# A minibinder on the loops of an EVE domain

An arginine projecting from a loop rich in positive charge marked this site on the target, an EVE domain from Actinomycetota. The binder was an 80-residue minibinder with three helices. All structures were computed, and every verdict on binding came from prediction, not measurement.

Target sequence: MTSWMVVTSADNYQRTIDLGFVKQGFKSRQRRRVMENMKPGDNLLYYVTAVQVFAATATITSEGFEEHELIWLSKPGEDYPWRVEVKADRVPAEEDWIPTHMHGPALEYMQKWPAKHWKLAFQGNLHQIPDADFATIRQALAGTKQIKIPANPAKKAKTEKTAVKKSAPKKKAAPVVKTVAAKKAVKKPSAKRS

Starting binder: SYDYDDEKKLKEAARRLLNVLEDYEDEQGEKLSEEDRHEFFVEQLKEFQEVFGIEPAETEEELNEIVRKIVEYEEEEMRK

Predicted starting complex, target first:
């Protein structure tokens, strides 16, 4: 039994819920971990970026498989192809999500990171974590009221297509682009991206 | 700090840099070109001094060699 942490946006976390919390996909670079190292019975902890919280626990219930149906979204060309089936364990409402600062500093997983740069621990889509750390967060979610999880993925897939079209337009107008020359990338990738 | 001659520590550094790149590409909404990825890794290695106390390479050629080793480990991780 191994414990894993998936790092997800709030939008993609909601897509997992809307799917019925039955499956989780991982980014293309995670192929080996998903396809070779994940096993049924492994633990899965959900970390939601931007809001910086531990949001949910689940159990992995299958070996890894490849699938390309668009469910989770990020940059063009990323379709989260390495997937496992999951069973929801503790999925509380947002008010019971655990801010990272409450339990994060005590986790063994966090000890390999400089304390002032703790956000680096949450960069990247998928991490292996100590089983004791998973248990700590799972226990902190004990007794929380569980949300109602939708049962019909087919209806949500239809709704998701409409929502995706509606949300896309806004990120364009900004010119921003001086990608190459600016190298201002130096400033940005550091602490925020988890 | 990192010892880039230690294979385990080099692989760990590679994984961290690749995670940072992936998150950056997600924020930008696009994949970087191979040349821009190289520049990105070079800049991230220079910033590791602030975070991990890693001594910077003394020359650009040394930085480029470290980046090349990191790319080699990326290929190994994605193979299979």
């Amino acid at each position: 039994m191994t414990s894993w942490m998936v790092v997800t946006s709030a939008d993609n976390y909601q897509r997992t819920i809307d799917l019925g919390f039955v499956k989780q996909g991982f980014k293309s670079r995670q192929r080996r971990r998903v396809m070779e190292n994940m096993k049924p019975g492994d633990n899965l902890l959900y970390y939601v970026t931007a809001v910086q919280v531990f949001a949910a626990t689940a159990t992995i219930t299958s070996e890894g498989f490849e699938e390309h149906e668009l469910i989770w979204l990020s940059k063009p060309g990323e379709d989260y192809p390495w997937r496992v089936e999951v069973k929801a364990d503790r999925v509380p409402a947002e008010e019971d999500w655990i801010p990272t600062h409450m339990h994060g500093p005590a986790l063994e997983y966090m000890q390999k990171w400089p304390a002032k740069h703790w956000k680096l621990a949450f960069q990247g889509n998928l991490h292996q974590i100590p089983d004791a750390d998973f248990a700590t967060i799972r226990q902190a979610l004990a007794g929380t009221k569980q949300i109602k999880i939708p049962a019909n993925p087919a209806k949500k897939a239809k709704t998701e297509k409409t929502a995706v079209k509606k949300s896309a337009p806004k990120k364009k107008a900004a010119p921003v682009v001086k990608t190459v020359a600016a190298k201002k990338a130096v400033k940005k990738p550091s602490a925020k991206r988890s | 700090s990192y010892d880039y001659d230690d294979e385990k520590k080099l692989k760990e550094a590679a994984r961290r840099l690749l995670n940072v790149l992936e998150d950056y590409e997600d924020e930008q909404g696009e994949k970087l070109s191979e040349e821009d990825r190289h520049e990105f890794f070079v800049e991230q290695l220079k910033e590791f001094q602030e975070v991990f106390g890693i001594e910077p390479a003394e020359t650009e050629e040394e930085l480029n060699e470290i980046v090349r080793k990191i790319v080699e480990y990326e290929e190994e991780e994605m193979r299979k």

That arginine, the target's Arg29, formed a salt bridge with binder Glu22, hydrogen-bonded to binder Asn19 and lay against binder Met78. The binder's Asn19 and Asp23 hydrogen-bonded to the backbone of target Gln123 and Gly124, respectively. Each variant was made from the current lead, initially the starting binder, and judged against it.

## Helix 1, helix 2 and the target's lysines

The first variant combined Tyr24Trp with Glu25His, and predicted binding was greatly reduced. Binder Tyr24 had grazed Ala185 and Pro189 in the target's C-terminal tail, while binder Glu25 rested against target Lys75. The variant could not be placed reliably, so its contacts were unknown. Losing an acid beside a lysine may have contributed.

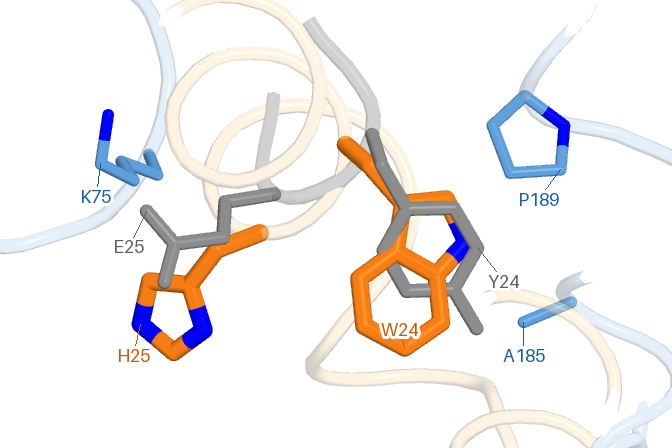
Tyr24Trp and Glu25His overlaid on the earlier pose, with old side chains gray, new ones orange, and target Lys75, Ala185 and Pro189 blue. The close-ups each come from a single predicted structure, whose polar contacts are dashed; the text follows the consensus of the predictions, so the two can differ.

Val20Thr with Tyr24Val was predicted to diminish binding. Binder Val20 had made only glancing contact with target Gln123 and Pro189, and no dependable pose emerged for the variant. Both new residues are β-branched and fit helices poorly, but the faint original contacts did not explain the loss.

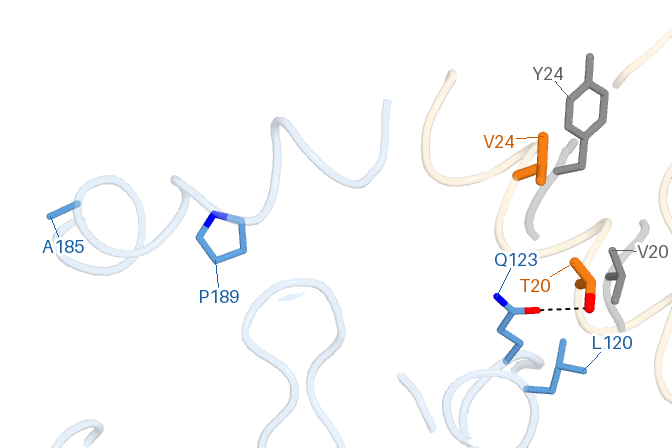
Val20Thr and Tyr24Val with target Leu120, Gln123, Ala185 and Pro189.

Glu25Leu alone reduced predicted binding. Leucine could in principle lie along the hydrocarbon stem of target Lys75, but it cannot complement the charged tip. Although the variant's placement was uncertain, the result suggested that glutamate's charge mattered here.

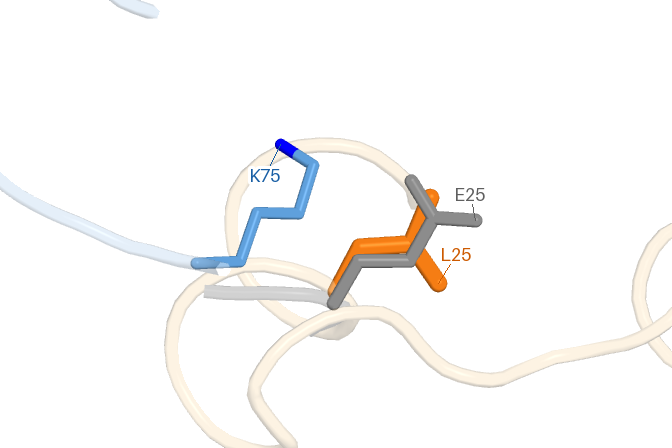
Glu25Leu overlaid on the earlier pose beside target Lys75.

Pairing Asp26Gln with Asp36Arg was predicted to diminish binding sharply. Binder Asp26 had formed salt bridges with target Lys27 and Lys75, whereas binder Asp36, on helix 2, had no consistent partner. The model settled on no clear arrangement. Glutamine cannot form those bridges, and arginine adds positive charge against an already basic target, so either mutation could have hurt.

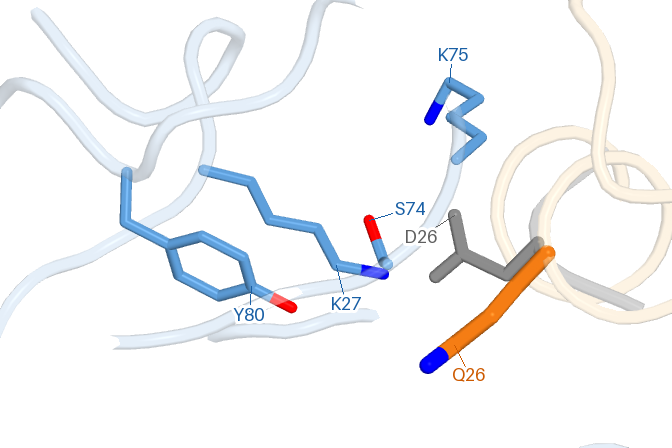
Asp26Gln overlaid on the earlier pose near target Lys27, Ser74, Lys75 and Tyr80.

With Asp26Trp and Glu77Trp, predicted binding was reduced. The first mutation replaced the acid between target Lys27 and Lys75 with a bulky neutral ring. The second altered a helix 3 residue that had only brushed target Arg32. Loss of the salt bridges was a plausible cause, though no trustworthy pose was available to check it.

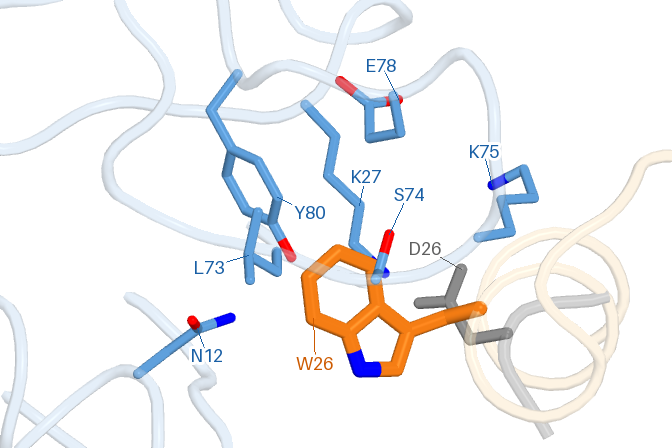
Asp26Trp overlaid on the earlier pose among target residues including Lys27, Lys75 and Glu78.

Glu39Trp and Phe40Met, both on helix 2, were together predicted to diminish binding. Binder Glu39 had lacked a stable target contact, while binder Phe40 had lain against target Pro189. Aromatic rings stack well on proline, and methionine may have been a poorer partner, but the new contacts were unresolved and neither mutation was tested alone.

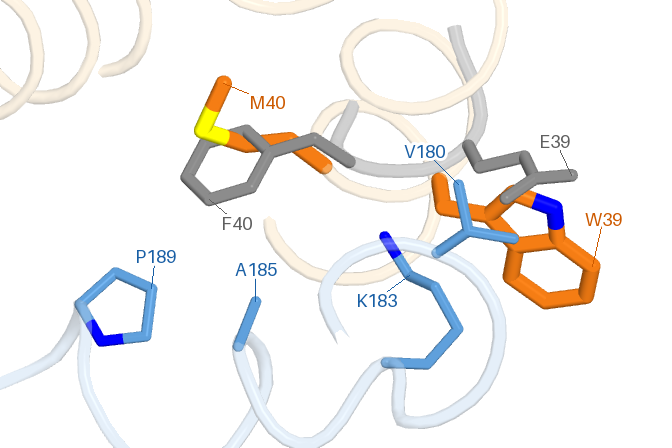
Glu39Trp and Phe40Met overlaid on the earlier pose with target Val180, Lys183, Ala185 and Pro189.

The variant carrying Asp26Tyr and Asp36Met had reduced predicted binding. It could not be positioned with confidence. Tyrosine can hydrogen-bond but lacks the charge that had paired with target Lys27 and Lys75. Every replacement of binder Asp26 thus fared worse, consistent with a need for an acid, although each came with a second mutation.

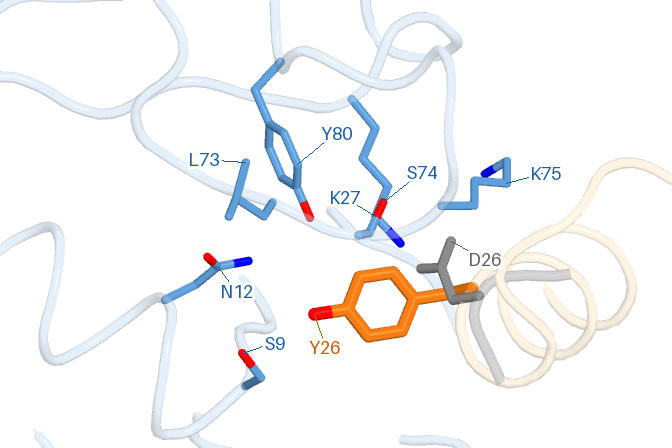
Asp26Tyr overlaid on the earlier pose among target residues including Lys27, Lys75 and Tyr80.

## The flanks of the site: target Arg32 and the tail

Val20Ala with Glu77Trp was predicted to boost binding greatly, and this variant became the current lead. Binder Ala20 skimmed target Gln123, much as valine had. Binder Trp77 packed against target Arg32 and made a backbone hydrogen bond to it, where glutamate had scarcely reached. The binder also moved, bringing its Val51 onto target Pro114 and breaking the hydrogen bond between its Asn19 and target Arg29.

An indole ring offers arginine a broad, electron-rich surface, and alanine favors a helix more than valine does, so both mutations may have helped. Glu77Trp had earlier appeared in a losing variant with Asp26Trp, where removal of the salt bridges perhaps outweighed any benefit.

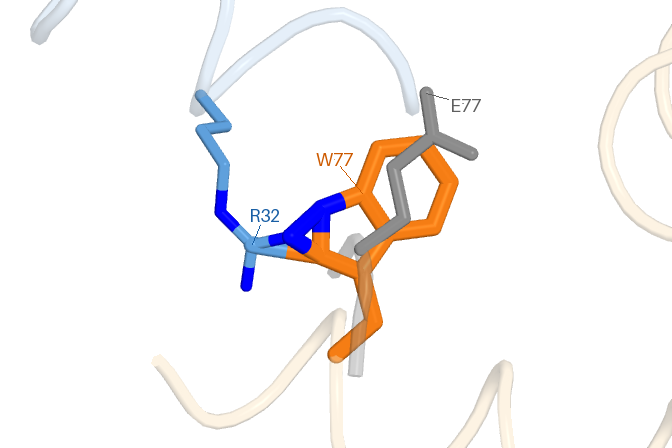
Glu77Trp beside target Arg32.

Adding Tyr24Ser and Glu43Tyr to the new lead greatly reduced predicted binding. In that lead, binder Tyr24 rested on target Val180, and binder Glu43 had no regular partner. The variant gave no reliable pose. Serine may have sacrificed both packing and helix stability, though the second mutation's share was unknown.

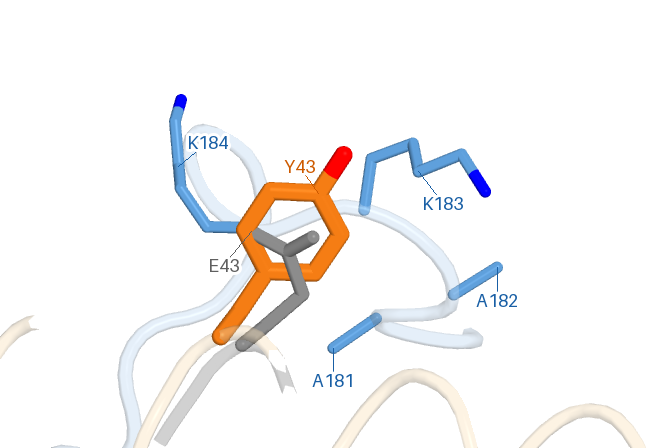
Glu43Tyr overlaid on the earlier pose near target Ala181, Ala182, Lys183 and Lys184.

Gln28His by itself was predicted to diminish binding steeply. Glutamine had grazed target Val180, and histidine grazed both that residue and target Lys184. The larger changes lay elsewhere: as the binder shifted, its Asp26 lost the salt bridge to target Lys75, its Phe52 left target Pro114, and its Trp77 stopped packing against target Arg32. These losses probably mattered more than the local contacts.

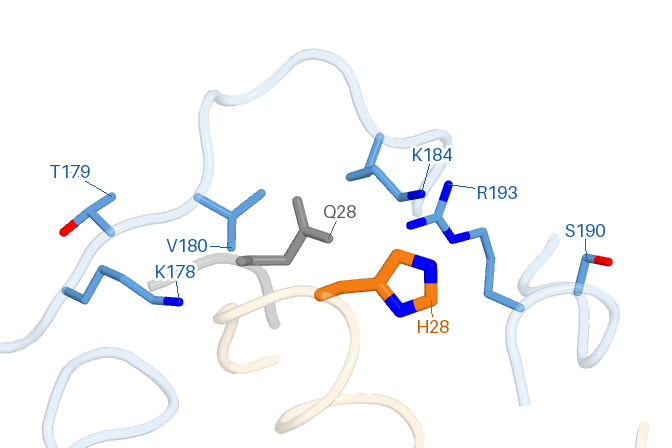
Gln28His among target tail residues including Val180 and Lys184.

Gln28Ser, at the same position, left predicted binding greatly reduced. This time the binder's placement was unclear. Glutamine's light touch on target Val180 hardly explained such a loss. Serine and histidine are both weaker helix formers, so glutamine may have supported the end of helix 1.

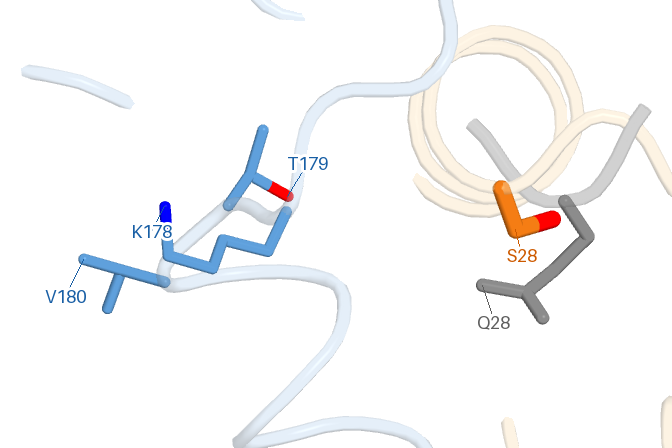
Gln28Ser with target Lys178, Thr179 and Val180.

## The central face: from target Trp113 to Arg29

Arg16Phe and Glu47Leu together improved predicted binding, and both were carried into the current lead. Binder Arg16 had lain against target Trp113, and phenylalanine kept that contact while also reaching target Leu120. Binder Leu47 met the same leucine, whereas glutamate had made no lasting contact. In the adjusted pose, binder Glu22 gained a hydrogen bond to the backbone of target Asn125, and binder Phe52 lost contact with target Pro114. Exchanging charged side chains for nonpolar ones probably covered this hydrophobic patch better, but the credit belonged to the pair.

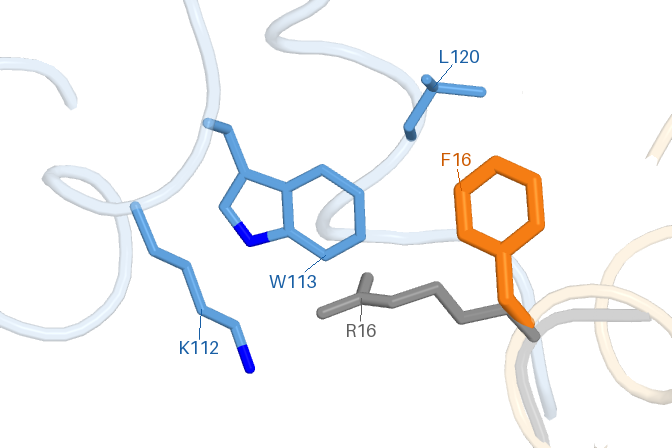
Arg16Phe with target Lys112, Trp113 and Leu120.

When Ala20Ser was combined with Glu25Trp, predicted binding was sharply reduced. Binder Ala20 had only skimmed target Gln123, but binder Glu25 by now formed a salt bridge with target Lys75 as well as packing against it. No credible pose was obtained. The result matched the earlier replacements of Glu25, although serine could also have weakened the helix.

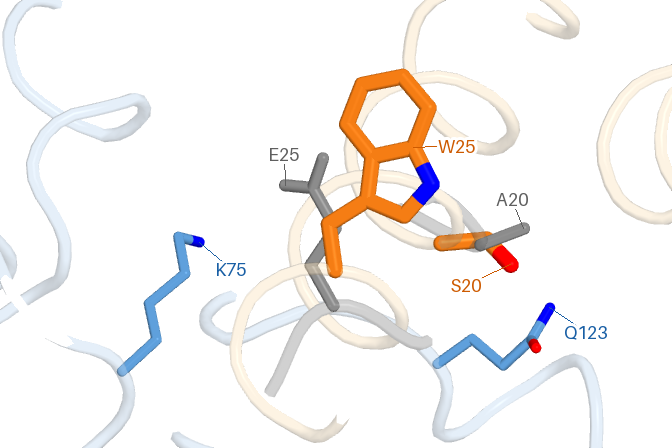
Ala20Ser and Glu25Trp overlaid on the earlier pose with target Lys75 and Gln123.

Arg15Tyr plus Glu22Gln was predicted to diminish binding severely. Binder Arg15 had sat near the like charge of target Arg33. Binder Glu22 had engaged the target by packing against Lys27, forming a salt bridge with Arg29 and hydrogen-bonding to the Asn125 backbone. The new contacts could not be determined. Neutralizing the glutamate may have cost more than any relief from repulsion, or the binder's arginine may itself have been useful.

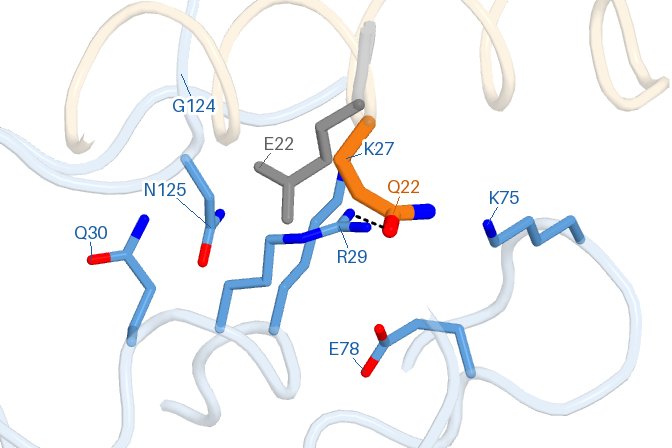
Glu22Gln among target residues including Lys27, Arg29 and Asn125.

Leu18Phe was predicted to boost binding, and the variant became the current lead. Both side chains packed against target Arg29, but an aromatic ring can add a cation–π attraction, a possible reason for the gain. The binder shifted so that its Glu74 also met target Arg29 and its Met78 made a backbone hydrogen bond to target Arg31. In exchange, binder Glu22 lost its bonds to target Arg29 and Asn125, and binder Asp26 lost its bridge to target Lys75.

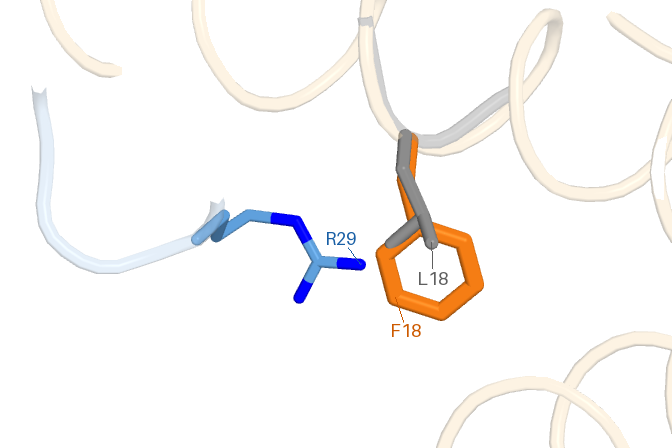
Leu18Phe beside target Arg29.

## The interface as a whole

The best design carried Arg16Phe, Leu18Phe, Val20Ala, Glu47Leu and Glu77Trp. Its predicted binding was greatly improved over the start, and its interface was modelled with confidence.

Final binder: SYDYDDEKKLKEAARFLFNALEDYEDEQGEKLSEEDRHEFFVEQLKLFQEVFGIEPAETEEELNEIVRKIVEYEEEWMRK

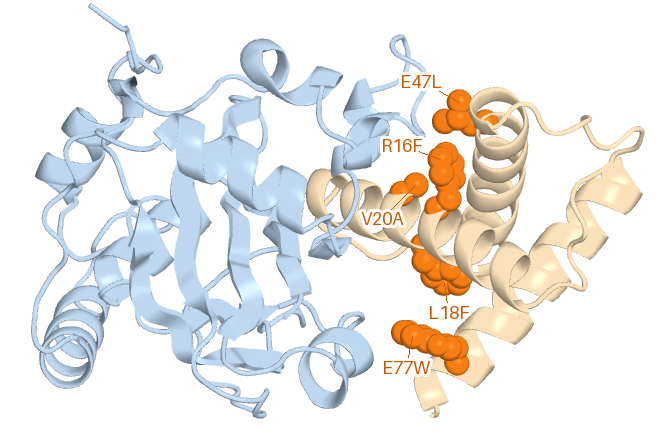
The final complex, with the target pale blue, the binder pale orange and side chains that differ from the start as orange spheres.

The predictions favored aromatic side chains against the target's arginines, with binder Phe18 on Arg29 and binder Trp77 on Arg32, although only Phe18 was tested in isolation. Binder Glu74 added a salt bridge to target Arg29, with binder Met78 packed alongside. The target patch of Trp113, Pro114, His117 and Leu120 suited nonpolar partners, supplied by binder Phe16, Leu47, Val51 and Phe52.

Along helix 1, the favored design kept polar side chains. Binder Asn19 and Asp23 held the target backbone at Gln123 and Gly124, though neither was varied. Binder Glu25 and Asp26 paired with target Lys75 and Lys27, respectively. Binder Arg15, despite the nearby positive charge, hydrogen-bonded to target His127 and the backbone of target Leu126.

The predictions disfavored every variant that replaced the binder's acids at 22, 25 or 26, or its Tyr24, Gln28 or Phe40, with evidence from single mutations only at 25 and 28. Light contact did not make a position safe to change. Overall, they favored keeping acids at the target's lysines, setting rings against its arginines and covering its hydrophobic patch with nonpolar side chains.